# Nanobody substitutions against a putative pterin-4-alpha-carbinolamine dehydratase

The site on this putative pterin-4-alpha-carbinolamine dehydratase from Saccharicrinis carchari posed a problem of mixed chemistry. Acidic side chains lay among hydrophobic ones, and a binder covering the latter would have to replace any water it stripped from the former with polar partners of its own.

Target sequence: MLKLRLLQPERSFFVLKSFCLSLIDAGVGLPFLTASIKTNIMKDLKKKHCVPCEGEAEPLNSLQINDYIKNISPEWKVIDNKKIRREFTLKDFKGSMAFINTIAPIAEEEDHHPDIHVYYKEVIIELTTHAIGGLSENDFILAAKIDDVDVSGL

Starting nanobody (VHH): QVQLQESGGGLVQAGGSLRLSCAASEHNDDIKLVGWFRQAPGKEREFVAAINWVGGSTYYADSVKGRFTISRDNAKRTQYLQMSSLKPEDTAVYYCAAGELVVKGYNESYYNYWGQGTQVTVSS

Modelled complex:
Amino acid sequence: MLKLRLLQPERSFFVLKSFCLSLIDAGVGLPFLTASIKTNIMKDLKKKHCVPCEGEAEPLNSLQINDYIKNISPEWKVIDNKKIRREFTLKDFKGSMAFINTIAPIAEEEDHHPDIHVYYKEVIIELTTHAIGGLSENDFILAAKIDDVDVSGL
Amino acid sequence: QVQLQESGGGLVQAGGSLRLSCAASEHNDDIKLVGWFRQAPGKEREFVAAINWVGGSTYYADSVKGRFTISRDNAKRTQYLQMSSLKPEDTAVYYCAAGELVVKGYNESYYNYWGQGTQVTVSS
């Protein structure tokens, strides 16, 4: 039921990945880890692409979250198993804006967007999948891409 | 439209040095990142080095760290890759690339503009 599909050949460029691939089966009994392909894919998250959630995908559970968090910066904190948060301190307000302007096209390309809180030179990034009320693989994919932002000169 | 042109490739003996240059056809204020990638026959293209215009941070693949140095000359719209202590395994086509994001430049997807490549051959 939860499914990403390329629907037709003539529209393959139109929709390459349209589904949240959470194999956490709400009531069907497919354990998320029996989709063993995803276990190896957790590595190198920044090369993956976010996919839209389809249907009633369940949020990641605490075991899954603990595995994903190991693949992104240790500065990300898990909040109530529902979101991840990282704080950035930039040199000045221009640095904050440059940081946000670097994140924006990344988030747009993935069609998955963080909650961004800006306090002068402080930027707080929070990631969650609102449609499912918790964390999905998309949150960790985007976190890994945000980890690639070069803040050292900002 | 920015076009990148590499130069400085060629044949060199192991232990030798080469300097690659990459010139941009025009000024582009949106460019924030420049880098070098290489592709040996039968292998995937791999990251070599990058430099970020904002703050001047440099990044190197482990295989070239300590031997290669990336630098830039903003006035000439040119970047350079100084290659020293060259090894036969450095033999590849070297590609210059540029991008518009303030990112650590390891991932080739961050680069919007690519040169045509220049051959570097290191003989034993």

All structures and effects on binding described here came from a prediction model and are presumably reasonable guesses, but none was measured. Numbering runs sequentially along each chain, without an antibody scheme. Substitutions were always in the nanobody, and each mutant was compared with the parent, the best design up to that point.

## Val102Ala + Tyr110Asn

In CDR3, Val102 made a backbone-to-backbone hydrogen bond with target Asp150 and packed against it and Leu154, while Tyr110 hydrogen-bonded to and lay against target Asp148. The mutant ranked far lower. It had no reliable pose, perhaps because both smaller side chains gave up packing surface.

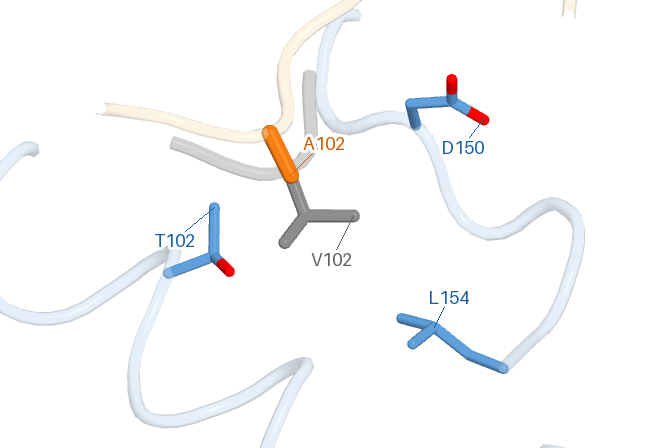
Val102Ala near target Thr102, Asp150 and Leu154, with the old side chain gray, the new one orange and target residues blue. In every panel, a dashed line is a polar contact in that particular model; the text follows the consensus of the predictions, so the two can differ.

## Ser57Thr + Val102Pro

Ser57, in CDR2, hydrogen-bonded to target Asp150 and Ser152, and Val102 paired with the Asp150 backbone. Changing both was predicted to be highly deleterious. The model could not place the nanobody with confidence; proline, which lacks an amide hydrogen, may have broken the backbone pairing.

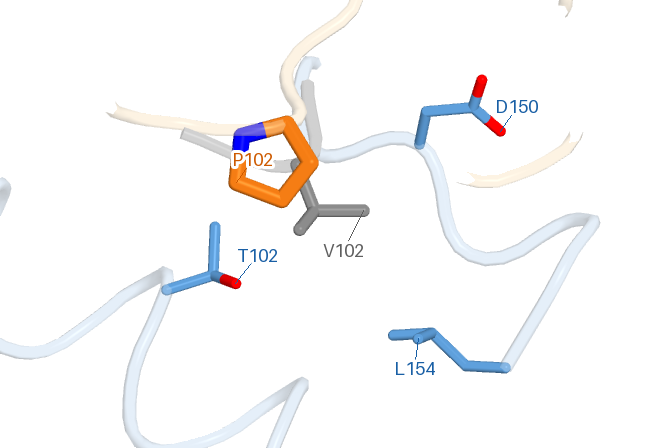
Val102Pro beside target Thr102, Asp150 and Leu154.

## Leu101Tyr + Val103Ser

Leu101 rested on target Pro105, and Val103 on target Asp148 and Val149. By the model, this mutant was much less likely to bind. No dependable pose emerged, so either tyrosine's bulk or serine's poorer hydrophobic cover could have been responsible.

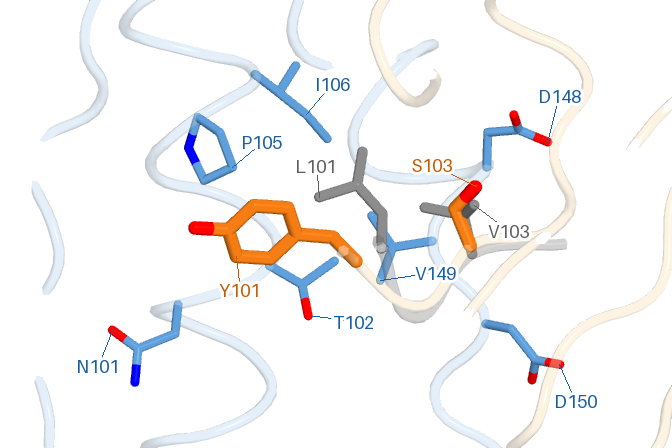
Leu101Tyr + Val103Ser with target Pro105, Ile106, Asp148 and Val149.

## Tyr59Glu + Ser109Tyr

Tyr59 in CDR2 hydrogen-bonded to target Asp150, whereas Ser109 in CDR3 had no lasting contact. The pair was predicted to be beneficial, and the mutant became the parent.

Glu59 made no stable contact, but Tyr109 packed against target His49, Glu109, Glu110 and Lys145 and hydrogen-bonded to Glu110. The pose shifted: Val102 reached target Gly153, Tyr106 gained packing and a hydrogen bond with target Lys46, and Ser57 lost its bond to Ser152. Tyrosine probably suited this charged patch by covering the side chains' carbon stems while offering a hydroxyl, although its effect was not isolated.

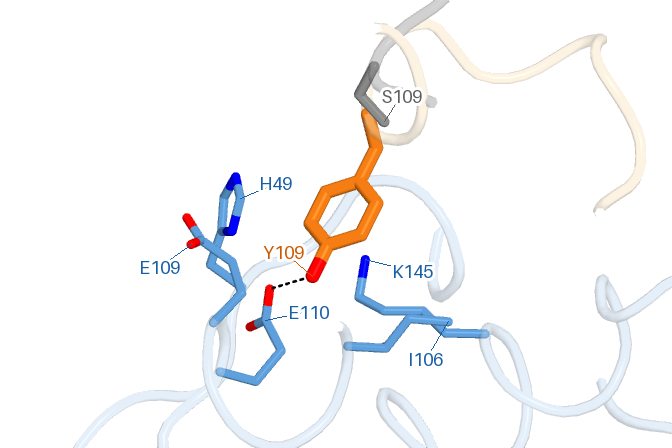
Ser109Tyr among target His49, Glu109, Glu110 and Lys145.

## Tyr106Asn + Tyr110Phe

Tyr106 packed against and hydrogen-bonded to target Lys46 and Asp148. Tyr110 lay on target Ile106 and Asp148, bonding to Asp148 and the Lys145 backbone. Replacing both was predicted to be severely damaging. The pose became uncertain, possibly through loss of the ring at 106, the hydroxyl at 110, or both.

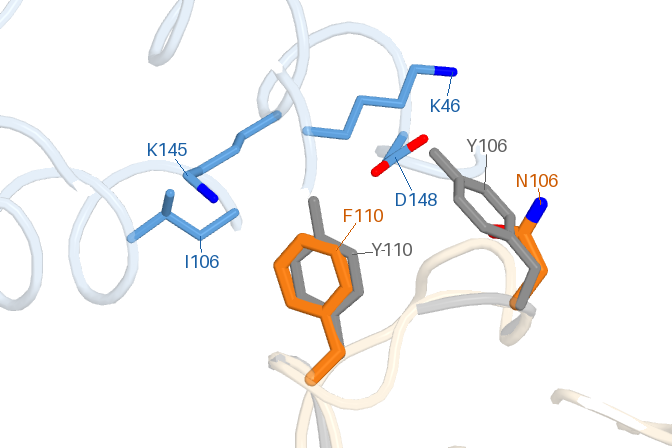
Tyr106Asn + Tyr110Phe laid onto the parent's pose, near target Lys46, Ile106, Lys145 and Asp148.

## Val102Pro

Val102 now packed on target Gly153 and Leu154, still pairing with the Asp150 backbone. Proline alone made the design rank far lower. With no trustworthy pose to inspect, the likely explanation was that its ring removed the amide hydrogen and constrained the loop just where the two backbones met.

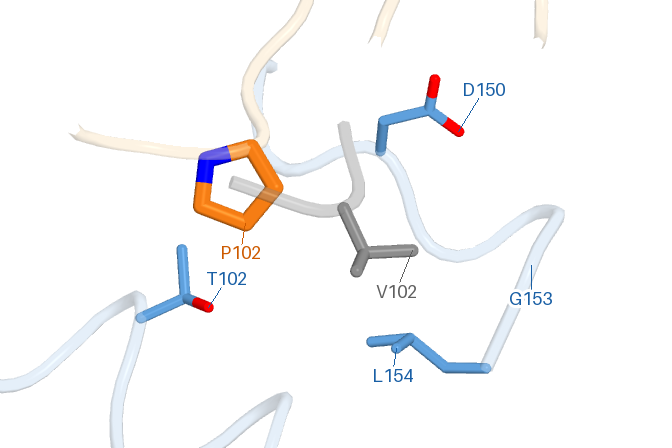
Val102Pro near target Asp150, Gly153 and Leu154.

## Ser57Asn + Glu59Trp

Ser57 hydrogen-bonded to target Asp150, and Glu59 had no persistent partner. This mutant was more likely to bind, by the model, and took over as parent.

Asn57 bonded to target Asp150 and Ser152, and both new residues packed against Asp150. Lys104 gained a bond to the target's Asp147 backbone, while Tyr106 lost its Lys46 packing and its bonds to Lys46 and Asp148. Neutral cover around the aspartate, with a nearby negative charge removed, plausibly explained the joint gain.

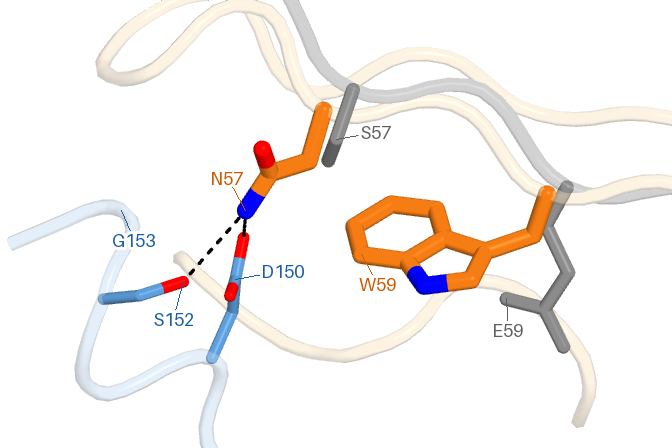
Ser57Asn + Glu59Trp beside target Asp150, Ser152 and Gly153.

## Leu101Phe + Val102Pro

Leu101 sat on target Pro105 and Ile106, next to Val102 and its backbone bond to target Asp150. The prediction was strongly deleterious. No convincing pose was found, but proline had done that by itself, so little could be learned about phenylalanine.

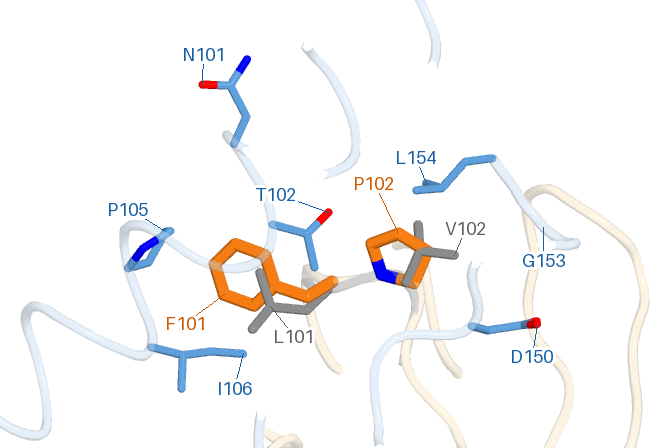
Leu101Phe + Val102Pro with target Pro105, Ile106, Asp150 and Leu154.

## Leu101Tyr + Val103Ala

Leu101 covered target Pro105 and Ile106, and Val103 covered target Asp148 and Val149. The mutant fell far below the parent in rank. Its placement was unreliable, suggesting that this surface was sensitive to side-chain size at one or both positions.

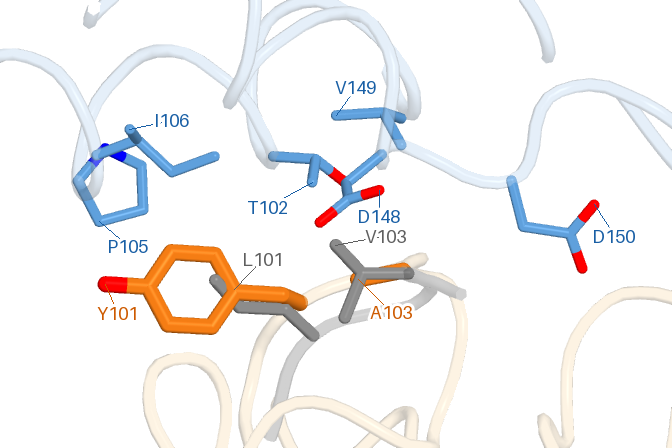
Leu101Tyr + Val103Ala near target Pro105, Ile106, Asp148 and Val149.

## Val102Trp + Tyr110Asp

Val102 touched target Asp150, Gly153 and Leu154; Tyr110 touched target Ile106, Lys145 and Asp148. Predicted binding became much less likely. The model settled on no clear pose. An aspartate at 110 could have repelled target Asp148, and tryptophan may have crowded the paired backbones.

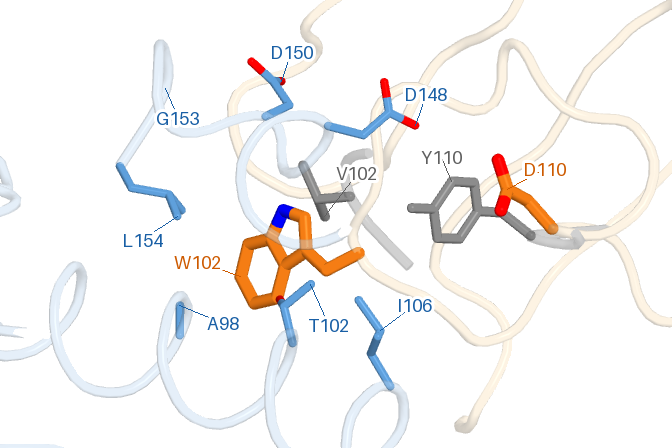
Val102Trp + Tyr110Asp with target Ile106, Asp148, Asp150 and Leu154.

## Trp59Tyr + Tyr109Arg

Trp59 lay against target Asp150, and Tyr109 spanned target His49, Glu109, Glu110 and Lys145. Together the substitutions were predicted to be very damaging.

Tyr59 packed on and bonded to Asp150. Arg109 did likewise with His49 and formed a salt bridge with target Glu109, but Tyr110 lost its bonds to target Lys145 and Asp148. The new polar contacts apparently did not make up for those bonds and the ring's broad packing.

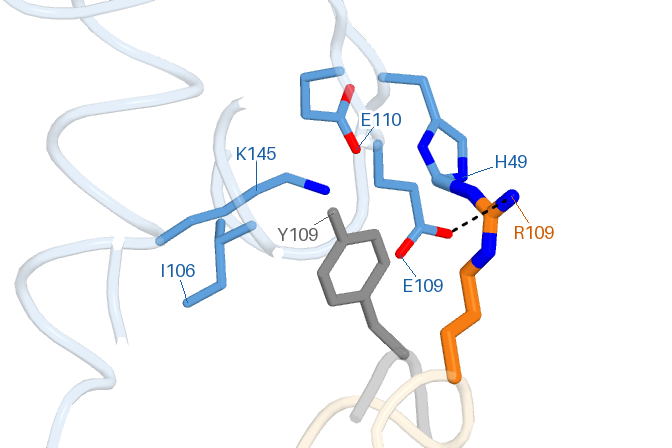
Tyr109Arg among target His49, Glu109, Glu110 and Lys145.

## Val102Ile + Tyr109Arg

Val102 packed on target Gly153 and Leu154, and Tyr109 hydrogen-bonded to target Glu110 within its charged patch. The mutant ranked lower.

In a shifted pose, Ile102 kept the backbone bond but packed on target Asp150 instead, and Leu101 moved from target Ile106 to Thr102. Arg109 formed salt bridges with both target glutamates but approached Lys145, whose charge may have offset them. Asn107 and Tyr110 lost their bonds to the target backbone at Lys46 and Lys145, respectively.

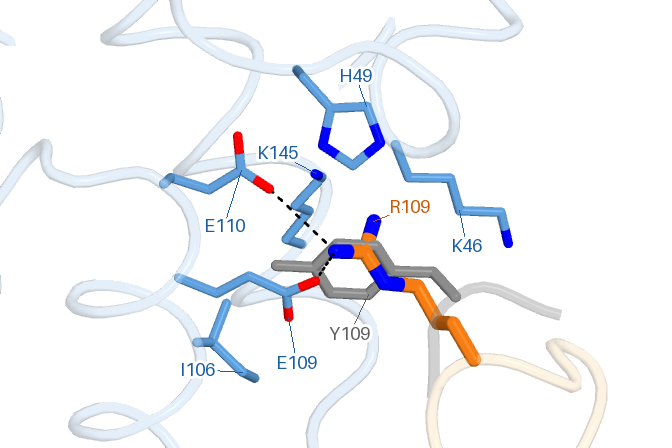
Tyr109Arg near target Lys46, Glu109, Glu110 and Lys145.

## Tyr106Phe + Tyr109Lys

Tyr106 only grazed target Lys46, while Tyr109 covered target His49, Glu109, Glu110 and Lys145. The model rated this mutant far less likely to bind.

The pose moved, leaving Phe106 without a regular contact. Lys109 bonded to the Lys46 backbone but sat near the like-charged Lys145. Asn107 and Tyr110 again lost their bonds to the target backbone, and Tyr110 left target Ile106. A flexible cation seemed a poor replacement for the ring.

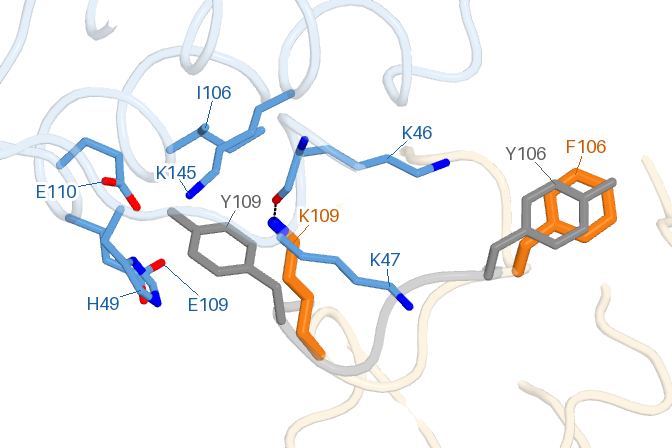
Tyr106Phe + Tyr109Lys with target Lys46, His49, Glu109, Glu110 and Lys145.

## Trp53Leu

Trp53, in CDR2, had no sustained contact with the target. Leucine was predicted to be advantageous and was carried into the new parent. It made no sustained contact either, so the contacts did not explain the gain.

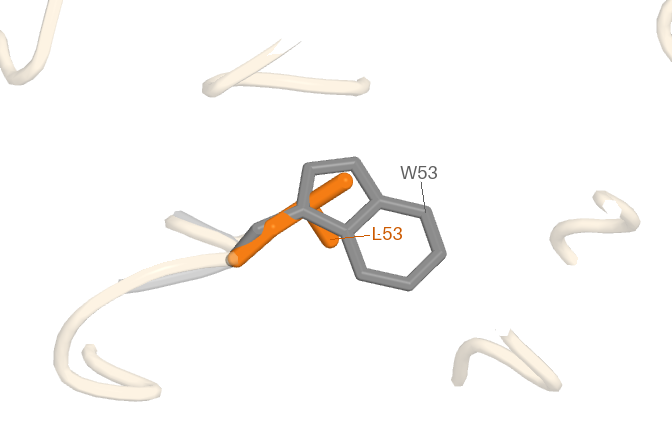
Trp53Leu, with no target residue close enough to be drawn.

## Tyr109Ser + Tyr110Leu

Tyr109 hydrogen-bonded to target Glu110, and Tyr110 to target Asp148 and the Lys145 backbone, both also packing on the target. Exchanging them was predicted to be markedly deleterious.

Ser109 merely brushed target His49 and Glu109, and Leu110 kept only the Ile106 packing. Val102 and Tyr106 gained packing on target Gly153 and Lys46, but Gly55 lost its backbone bond to Gly153. Neither replacement could supply both a ring and a far-reaching hydroxyl, which probably mattered.

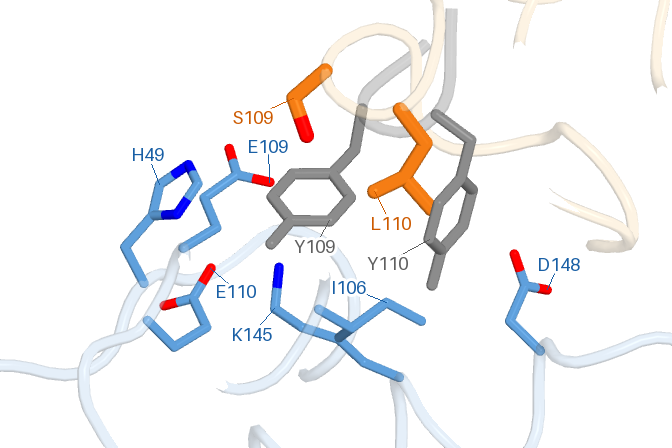
Tyr109Ser + Tyr110Leu near target His49, Ile106, Glu109, Glu110 and Asp148.

## Gly55Tyr + Asn57Asp

In CDR2, Gly55 paired with the backbone of target Gly153, and Asn57 bonded to target Asp150 and Ser152. This mutant ranked much lower.

Tyr55 packed on Gly153 without the backbone bond. Asp57 kept the Ser152 bond but placed a negative charge beside Asp150, and Val102 lost target Leu154. Repulsion and the lost pairing were both plausible causes.

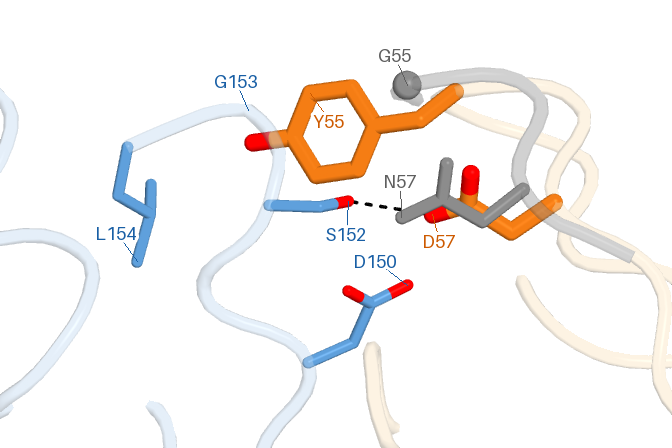
Gly55Tyr + Asn57Asp beside target Asp150, Ser152, Gly153 and Leu154.

## Trp59Leu + Val103Ile

Trp59 rested against target Asp150, and Val103 against target Asp148 and Val149. A large drop in the likelihood of binding was predicted. No credible pose remained, although both positions stayed hydrophobic, hinting that shape mattered at one or both.

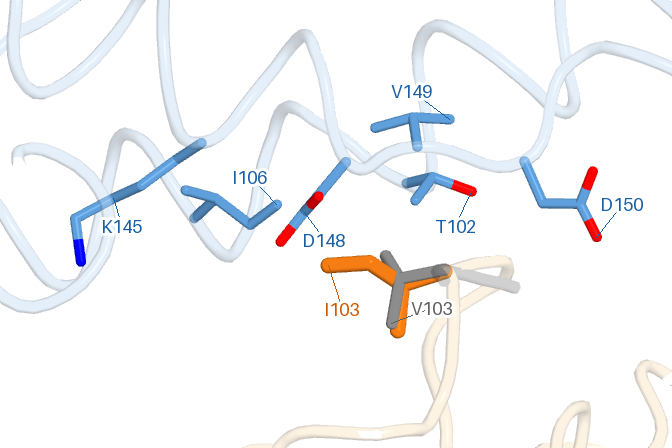
Val103Ile near target Asp148, Val149 and Asp150.

## Val102Trp + Tyr109Trp

Val102 paired with the target's Asp150 backbone and packed on Leu154; Tyr109 covered the charged patch and bonded to target Glu110. The two tryptophans were predicted to be heavily damaging.

Trp102 kept those contacts and added target Ala98. Trp109 kept the packing and added target Ile106, but lacked the Glu110 bond. Gly55 and Lys104 lost their bonds to the target's Gly153 and Asp147 backbones, and Asn57 its packing on Asp150. The extra bulk may have displaced these neighbors.

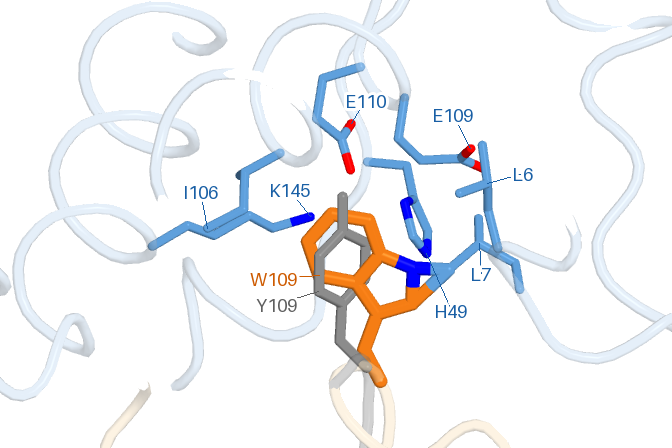
Tyr109Trp, with the parent laid onto the mutant's pose, near target His49, Ile106, Glu109, Glu110 and Lys145.

## The final design and what the predictions favored

The best design carried Trp53Leu + Ser57Asn + Tyr59Trp + Ser109Tyr. It ranked far higher than the start, with a confidently predicted interface.

Final sequence: QVQLQESGGGLVQAGGSLRLSCAASEHNDDIKLVGWFRQAPGKEREFVAAINLVGGNTWYADSVKGRFTISRDNAKRTQYLQMSSLKPEDTAVYYCAAGELVVKGYNEYYYNYWGQGTQVTVSS

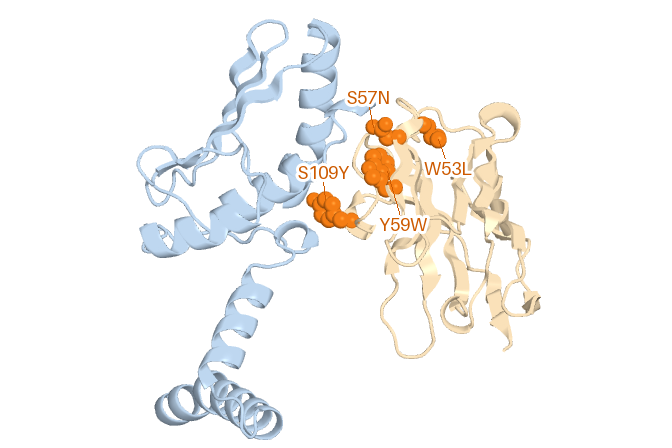
The final complex, with the target pale blue, the nanobody pale orange and side chains that differ from the start as orange spheres.

The predictions favored a CDR3 paired with the target backbone, through Val102 at Asp150 and Lys104 at Asp147 and Asp148, with Asn107 bonding to the backbone of target Lys46. Modest aliphatic side chains suited this loop: Leu101 on target Pro105 and Ile106, Val102 on Leu154, and Val103 on Asp148 and Val149. Tyrosines at nanobody positions 109 and 110 combined packing with hydrogen bonds to target Glu110 and Asp148.

In CDR2, the model preferred neutral partners around target Asp150, with Asn52 and Asn57 hydrogen-bonding and Trp59 packing. Gly55 paired with target Gly153, and leucine outranked tryptophan at 53 for no evident reason.

The clearest thing to avoid was proline at nanobody position 102. Less certainly, because they were tested only in pairs, the predictions also disfavored resizing residues 101 to 103, replacing the tyrosine at 109 or 110, even with a cation at 109, and placing acids beside the target's aspartates.